A Helical Minibinder for a Restriction-Modification Specificity Protein

The target was a bacterial type I restriction-modification DNA specificity domain protein, from the family that selects the DNA sequence these systems recognize.

Target sequence: MEFGAMAKIVRGASPRPISKFITESEKGIPWIKIGDVEKDSKYVSKTKERITQAGSEKSRLVYKGDFIMSNSMSFGRPYILDIDGCIHDGWLSISSFEDLCSPDYLYHYLLTDTMQHMMRKNASNGTVQNLNAEIVRQLIIVLPPLSQQSQAVSVLDNFDTLTNSLSEGLPKEIELRQKQYEYWREQLFKF

The starting binder had 87 residues and three helices: MSEFEKLREEIEELAKDVPKKEVAKVGREAFEEFAEALEELAEAYKKGASEEEIEKALKRFDEAEDLAMELIIERLKELKEEKEKKQ

Predicted starting complex, target first:
């Protein structure tokens, strides 16, 4: 199934000039930037900046549970929104998939070496080194029944817990557990 | 090199001679063999179990993973032998 057939994939938008719309008000809408996510994080939970309501009307509103994916830096890496907010045109939003695919399943699926390689290859075939919405819409997603998705997610989340719990372990130990995680993730998504 | 890495390399070499569909099936079946040990280990970390409990759970996970990978190797060898007999 093409990704664009199962999900709504759209580019973000920036109000111009952005400086006019930045606010320190707690009533402002979170303004989501690449610097607001850690490279290895799964969720976006907070932002350093906010924009006014007027700014949000000239931007792309996104909601808790949606995915975002950078189309430039760290491109192809998905993040799950744990907040509502707005995204600039360096992001893609992915929504309207929950009837067919759990967010956690999709997160692990997109992180597979196979999917990451496909996104880089397709982006490199263009004249611009970025990941546009049409490239992402054309990706083929394999969807087992939701119950099988939940089983895979449970196992992979347990691996994620293991690898993240080794924050001060020996470098070789951390590397081994990451290799184990990556290997078994690939095995789970072969159909 | 770790035992995991040695077993992975052997699996990749054997898999070259086995249809991709069969390799995928064997790999998925083997994952179930250690899933309980992995869950137990993850739960130990989540609840802040003692270092001794975590070490035991980690050892059980490593042993279960090694066994699962060895079973993959055995099944791939059997599939390779079956293909050769049909020649």
């Amino acid at each position: 199934m093409e990704f664009g057939a199962m999900a709504k994939i759209v580019r973000g938008a920036s109000p111009r000039p952005i400086s006019k719309f930045i606010t320190e008000s707690e009533k402002g809408i979170p303004w989501i930037k690449i610097g607001d996510v850690e490279k290895d994080s799964k969720y976006v939970s907070k932002t350093k900046e906010r924009i006014t309501q007027a700014g949000s009307e000239k931007s792309r509103l996104v909601y808790k549970g949606d995915f975002i994916m950078s189309n430039s830096m760290s491109f192809g890496r998905p993040y799950i929104l744990d907040i509502d907010g707005c995204i600039h045109d360096g992001w893609l939003s992915i929504s309207s998939f929950e009837d067919l695919c759990s967010p956690d399943y999709l997160y692990h699926y997109l992180l597979t070496d196979t999917m990451q390689h496909m996104m880089r290859k397709n982006a490199s075939n263009g004249t611009v080194q970025n990941l546009n919405a049409e490239i992402v819409r054309q990706l083929i997603i394999v969807l087992p029944p939701l119950s099988q998705q939940s089983q895979a997610v449970s196992v992979l989340d347990n691996f994620d817990t293991l690898t993240n719990s080794l924050s001060e372990g020996l470098p070789k130990e951390i590397e081994l557990r990451q290799k184990q995680y990556e290997y078994w993730r690939e095995q789970l998504f072969k159909f | 090199m770790s035992e995991f890495e040695k077993l992975r390399e052997e699996i990749e070499e054997l898999a070259k001679d086995v249809p991709k569909k069969e390799v995928a099936k064997v790999g998925r079946e083997a994952f179930e063999e250690f899933a309980e040990a992995l869950e137990e280990l993850a739960e130990a970390y989540k609840k802040g179990a003692s270092e001794e409990e975590i070490e035991k759970a980690l050892k059980r996970f490593d042993e279960a993973e090694d066994l699962a990978m060895e079973l993959i190797i055995e099944r791939l060898k059997e599939l390779k032998e079956e293909k050769e007999k049909k020649q």

The site was a largely helical surface near the target's C terminus. It offered hydrophobic side chains, including Val155, Phe159, Leu162, Tyr183 and Trp184, among polar and charged ones. All structures and binding effects described here were computed, and none was measured.

One variant changed the binder's arginine 8 to tyrosine, leucine 38 to phenylalanine and glutamate 65 to tyrosine. Arg8 had rested on the target's Tyr183, Leu38 on Val155, Asn158 and Phe159, and Glu65 had hydrogen-bonded to Gln180 and Trp184. Grafting these substitutions onto the starting design greatly loosened its predicted grip, leaving no reliable bound arrangement. Three new rings may have crowded the interface.

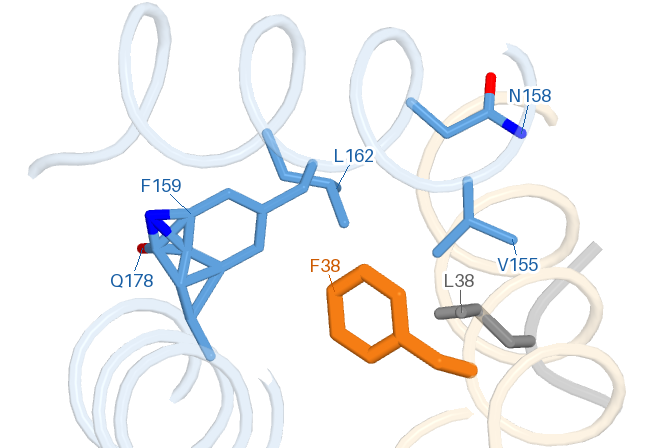
Leucine 38 to phenylalanine is shown near Val155, Asn158 and Phe159, with the old side chain gray, the new one orange and target residues blue. Each close-up shows one of several predicted models, with close polar atoms joined by dashes; a bond that most other predictions lack is treated as absent in the text.

Another variant changed phenylalanine 31 to leucine and glutamate 65 to lysine. Phe31 had lain against the target's Val155, Trp184 and Leu188, while Glu65 bonded to Gln180 and Trp184. When the pair was introduced, predicted binding was severely weakened, and the binder could not be placed with confidence. Lysine cannot accept hydrogen bonds as glutamate does, which may have contributed.

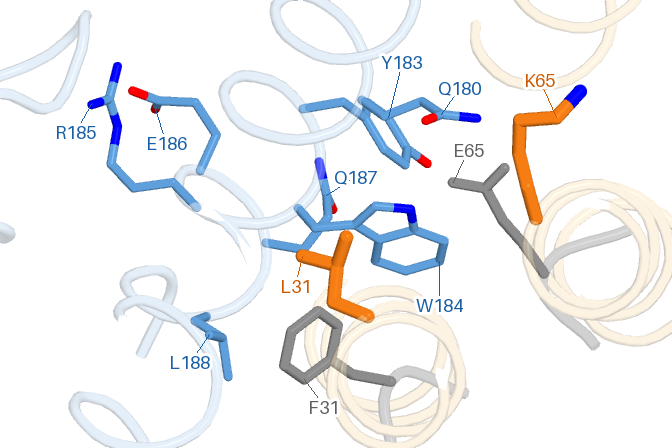
Phenylalanine 31 to leucine and glutamate 65 to lysine are overlaid on the earlier pose near Gln180, Trp184 and Leu188.

Tyrosine 45 to tryptophan was paired with phenylalanine 61 to methionine. The original rings had touched the target's Leu162 and Ser165, and its Phe159, respectively. The resulting binder was predicted to grip far less firmly, with no dependable docking position. Either a wider ring at 45 or the loss of one at 61 could have spoiled the fit.

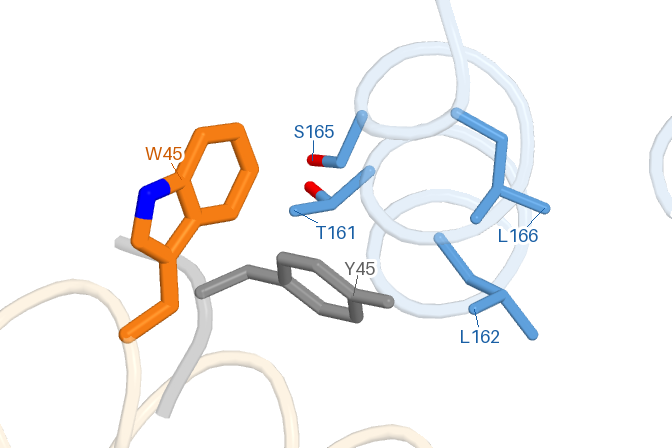
Tyrosine 45 to tryptophan is overlaid on the earlier pose beside Leu162 and Ser165.

Phenylalanine 4 to arginine came with leucine 41 to alanine. Phe4 had nestled among the target's Leu176, Lys179, Gln180 and Tyr183, and Leu41 had met Leu162. For this variant, computed affinity declined steeply and the interface became uncertain. Both substitutions gave up hydrophobic surface, and arginine probably brought an unwelcome charge near Lys179.

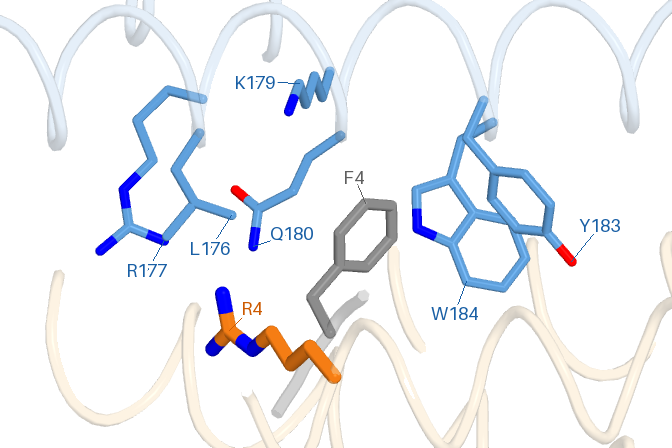
Phenylalanine 4 to arginine is overlaid on the earlier pose among Leu176, Lys179, Gln180 and Tyr183.

Phenylalanine 4 to tyrosine and phenylalanine 31 to tryptophan altered the rings that faced the target's Leu176 to Tyr183 stretch and its Val155, Trp184 and Leu188. Applied to the starting design, they strongly disfavored predicted binding, and no convincing complex emerged. Both positions stayed aromatic, so the added hydroxyl or bulk may have been at fault.

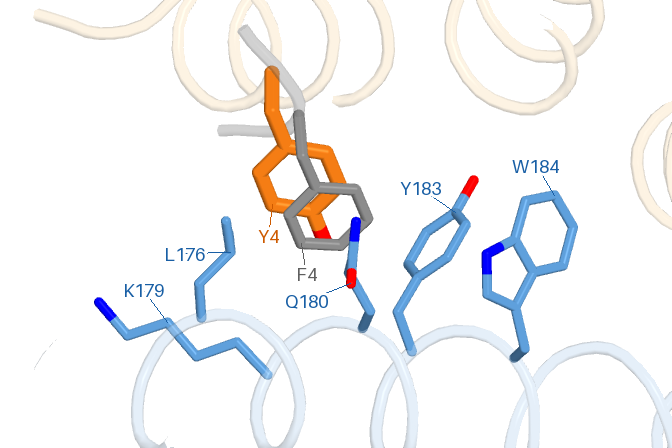
Phenylalanine 4 to tyrosine is shown with Leu176, Lys179, Gln180 and Tyr183.

The next substitutions were arginine 28 to asparagine and phenylalanine 34 to tyrosine. Arg28 had hydrogen-bonded to the backbone of the target's Lys190, and Phe34 had sat against Phe159 and Trp184. Grafting them on loosened the modelled grip drastically, leaving the binder's position unresolved. Asparagine may have been too short to reach, or the tyrosine hydroxyl may have been buried without a partner.

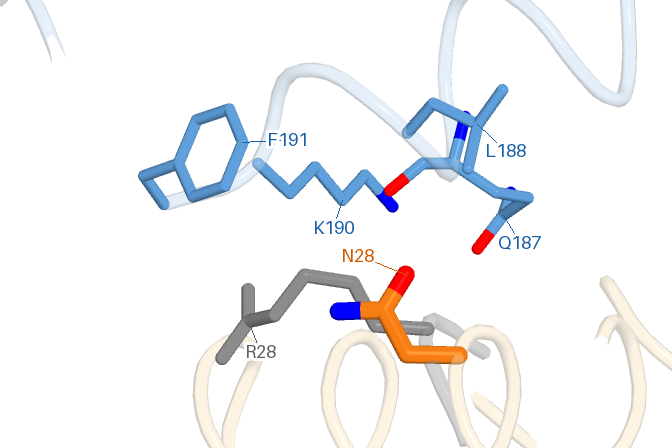
Arginine 28 to asparagine is shown near Leu188, Lys190 and Phe191.

Leucine 58 to lysine was combined with aspartate 62 to serine. Both original residues had engaged the target's Arg177, the leucine by packing and the aspartate through a salt bridge. When these were introduced, predicted binding improved, and the variant became the best design so far. Lys58 formed a salt bridge with Glu173, Ser62 made no lasting contact, and the binder's Leu38 now also reached Leu162. The new ion pair and extra packing apparently outweighed the lost contacts.

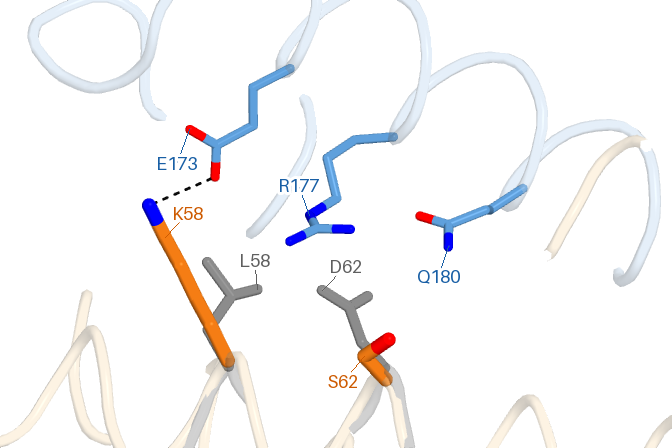
Leucine 58 to lysine and aspartate 62 to serine are shown with Glu173, Arg177 and Gln180.

Phenylalanine 31 to alanine and glutamate 65 to glutamine followed. In this background, Phe31 had touched the target's Val155 and Leu188, and Glu65 had still bonded to Gln180 and Trp184. The pair yielded a binder expected to grip more firmly, and both were kept. Ala31 lay against Trp184, and the binder's Phe34 gained contact with Val155. Gln65 retained the hydrogen bond to Trp184 but only packed against Gln180. A small residue at 31 may have let the helix settle closer, while glutamine, unlike lysine, preserved a similarly placed acceptor.

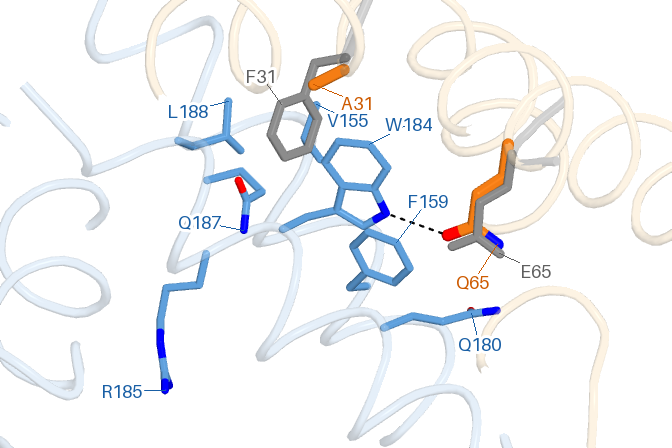
Phenylalanine 31 to alanine and glutamate 65 to glutamine are shown with Val155, Gln180, Trp184 and Leu188.

Phenylalanine 4 to leucine was tested with alanine 42 to valine. Phe4 had kept its place by the target's Leu176 and Tyr183, and Ala42 had lain against Asn158 and Thr161. Predicted affinity declined sharply, with no trustworthy binding mode. Leucine may have covered too little surface, or branched valine may have been too large for an alanine's space.

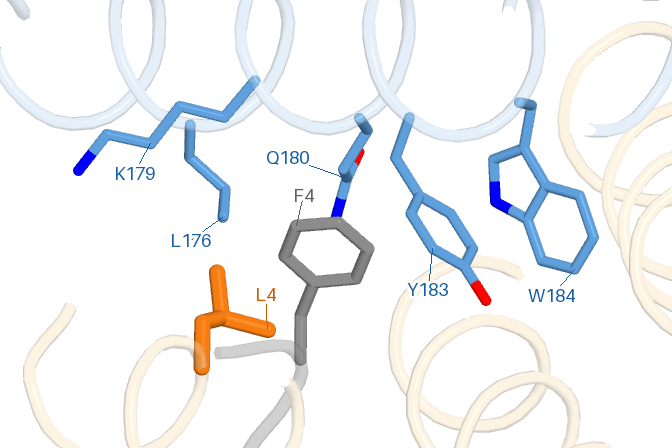
Phenylalanine 4 to leucine is overlaid on the earlier pose near Leu176, Lys179 and Tyr183.

Another variant changed leucine 38 to arginine and glutamate 39 to arginine. Leu38 had spanned the target's Val155, Asn158, Phe159 and Leu162, whereas Glu39 only grazed Asn158. Applied to the best design so far, these heavily disfavored computed binding and left the complex ill-defined. Arginine at 38 plausibly forced a large, charged group into a snug hydrophobic patch.

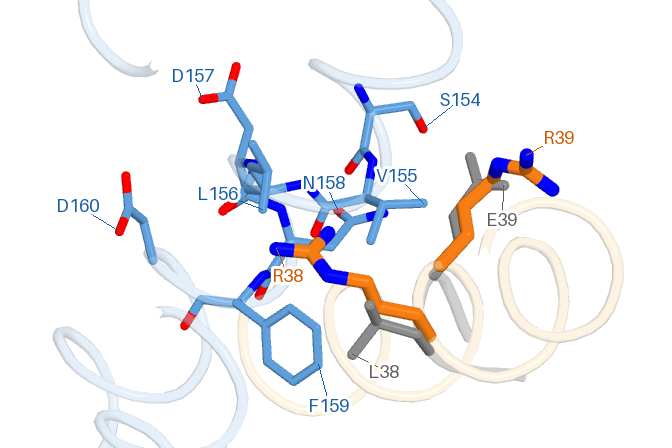
Leucine 38 to arginine and glutamate 39 to arginine are overlaid on the earlier pose near Val155, Asn158 and Phe159.

Arginine 8 to leucine and leucine 41 to arginine replaced residues that had touched the target's Tyr183 and Leu162, respectively. Grafting them on markedly loosened the predicted grip, and no clear placement remained. Arginine can lie flat on an aromatic ring, an interaction possibly lost at 8, and it probably matched Leu162 poorly at 41.

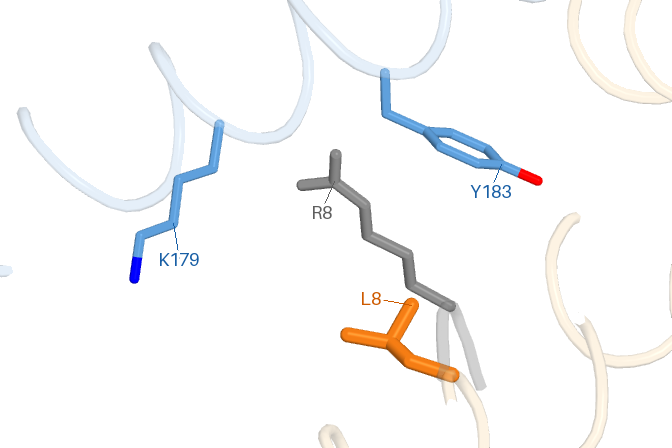
Arginine 8 to leucine is overlaid on the earlier pose beside Lys179 and Tyr183.

Serine 2 to threonine accompanied alanine 15 to glutamate. Ser2 had brushed the target's Leu176, and Ala15 had made no consistent contact. When they were introduced, modelled binding improved, and both were carried forward. Thr2 stayed clear of the target, while Glu15 formed a salt bridge with Lys190. The binder's Val23 also met Lys190, although its Arg28 lost contact with Leu188 and the Lys190 backbone. Engaging the lysine's side chain seems the likeliest source of the gain.

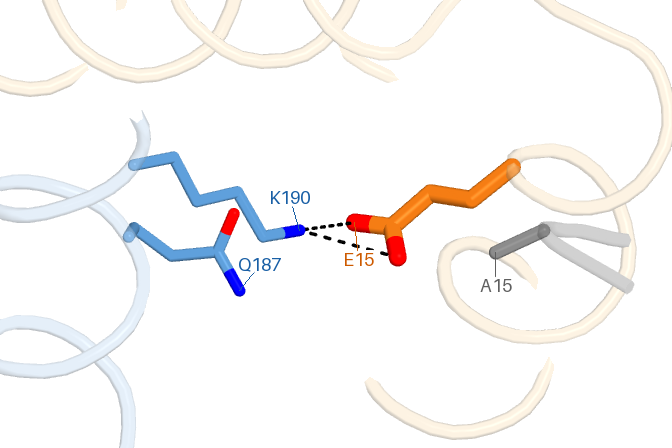
Alanine 15 to glutamate is shown with Gln187 and Lys190.

Phenylalanine 4 to alanine, leucine 41 to phenylalanine and lysine 46 to histidine came together. The old residues had touched the target's Leu176 to Tyr183 stretch, Leu162 and Thr161, respectively. They yielded a binder predicted to grip much less firmly, without a credible bound position. A gap at 4 or crowding at 41 could have been responsible, and the histidine's part was unclear.

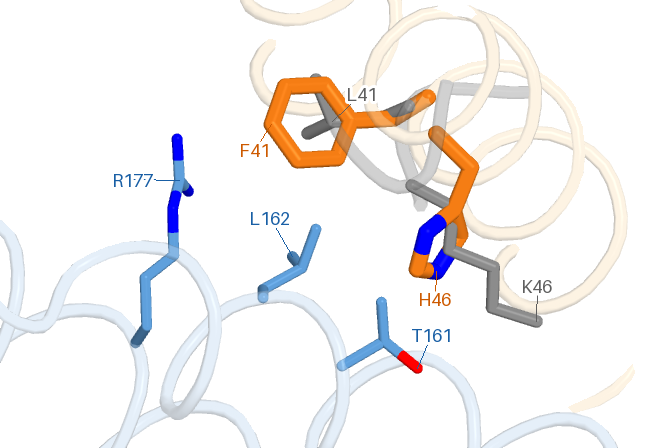
Lysine 46 to histidine and leucine 41 to phenylalanine are overlaid on the earlier pose near Thr161 and Leu162.

Glycine 27 to alanine was paired with lysine 85 to alanine. Gly27 had skimmed the target's Trp184, and Lys85 had no persistent partner there. Computed affinity held roughly steady, and neither substitution was retained. Ala27 lightly touched Trp184, Gln187 and Leu188, the binder's Arg28 regained Leu188, and Ala85 remained uninvolved. These additions were apparently too marginal to matter.

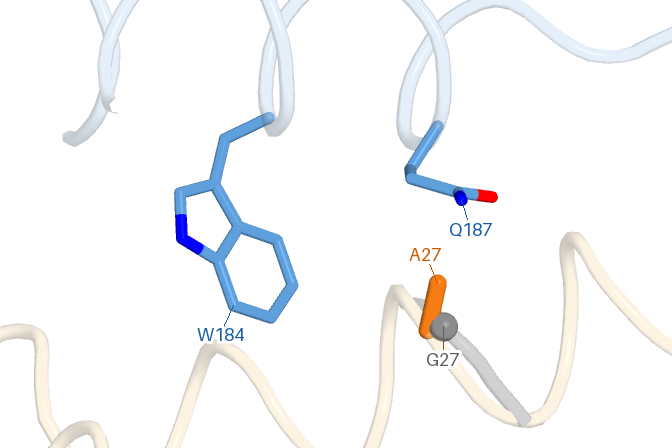
Glycine 27 to alanine is shown beside Trp184 and Gln187.

Lysine 20 to valine, glutamate 39 to asparagine and isoleucine 72 to methionine were then combined. Lys20 had made no regular contact, Glu39 had grazed the target's Asn158, and Ile72 had rested on Trp184. Applied to the best design so far, they favored predicted binding and were kept. Val20 packed against Lys190, Asn39 hydrogen-bonded to Asn158, and Met72 stayed on Trp184. Removing a positive charge near Lys190 and pairing two amides could both have helped, though no substitution was tested alone.

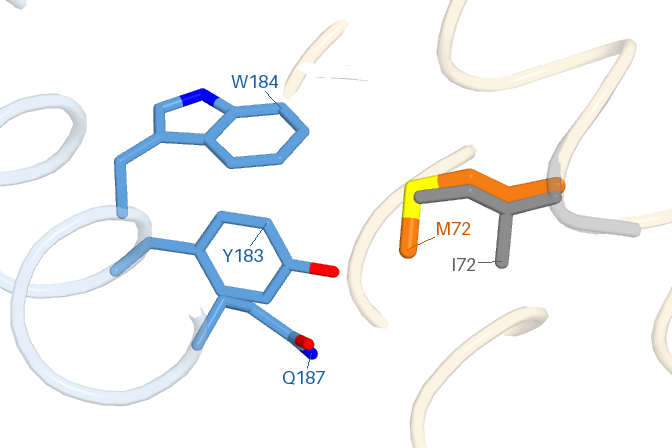
Isoleucine 72 to methionine is shown with Tyr183, Trp184 and Gln187.

This variant was the best overall, with a confidently modelled interface and far better predicted binding than the starting design.

Final sequence: MTEFEKLREEIEELEKDVPVKEVAKVGREAAEEFAEALNELAEAYKKGASEEEIEKAKKRFSEAQDLAMELMIERLKELKEEKEKKQ

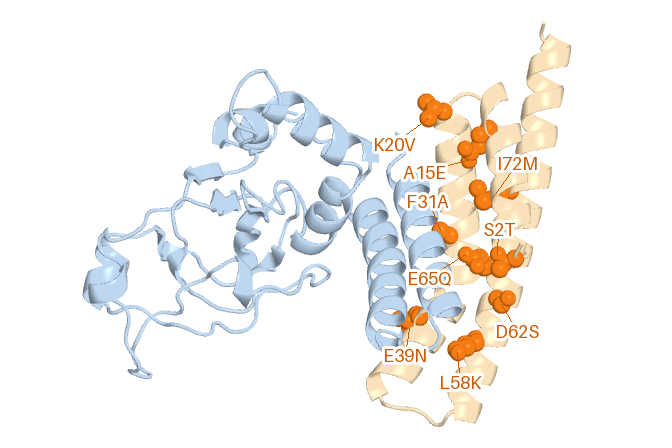
The final complex is shown with the target pale blue, the binder pale orange and side chains that differ from the start as orange spheres.

The predictions favored a closely fitted hydrophobic center. The binder's Phe34, Leu38, Leu41, Tyr45 and Phe61 covered the target's Val155, Phe159 and Leu162, while Phe4 and Arg8 met Tyr183. The target's Trp184 was well served by a small Ala31, flexible methionines at 69 and 72, and a hydrogen bond from Gln65. Around the edge, the predictions favored complementary partners: Lys58 for the target's Glu173, Asn39 for Asn158, valines at 20 and 23 along Lys190, and Glu15, which in the final model bonded to Gln187 instead of Lys190. They argued against enlarging the central side chains or placing charges among them. Every variant that replaced Phe4, Arg8, Leu38 or Leu41 was predicted to bind far worse, although each also carried other substitutions.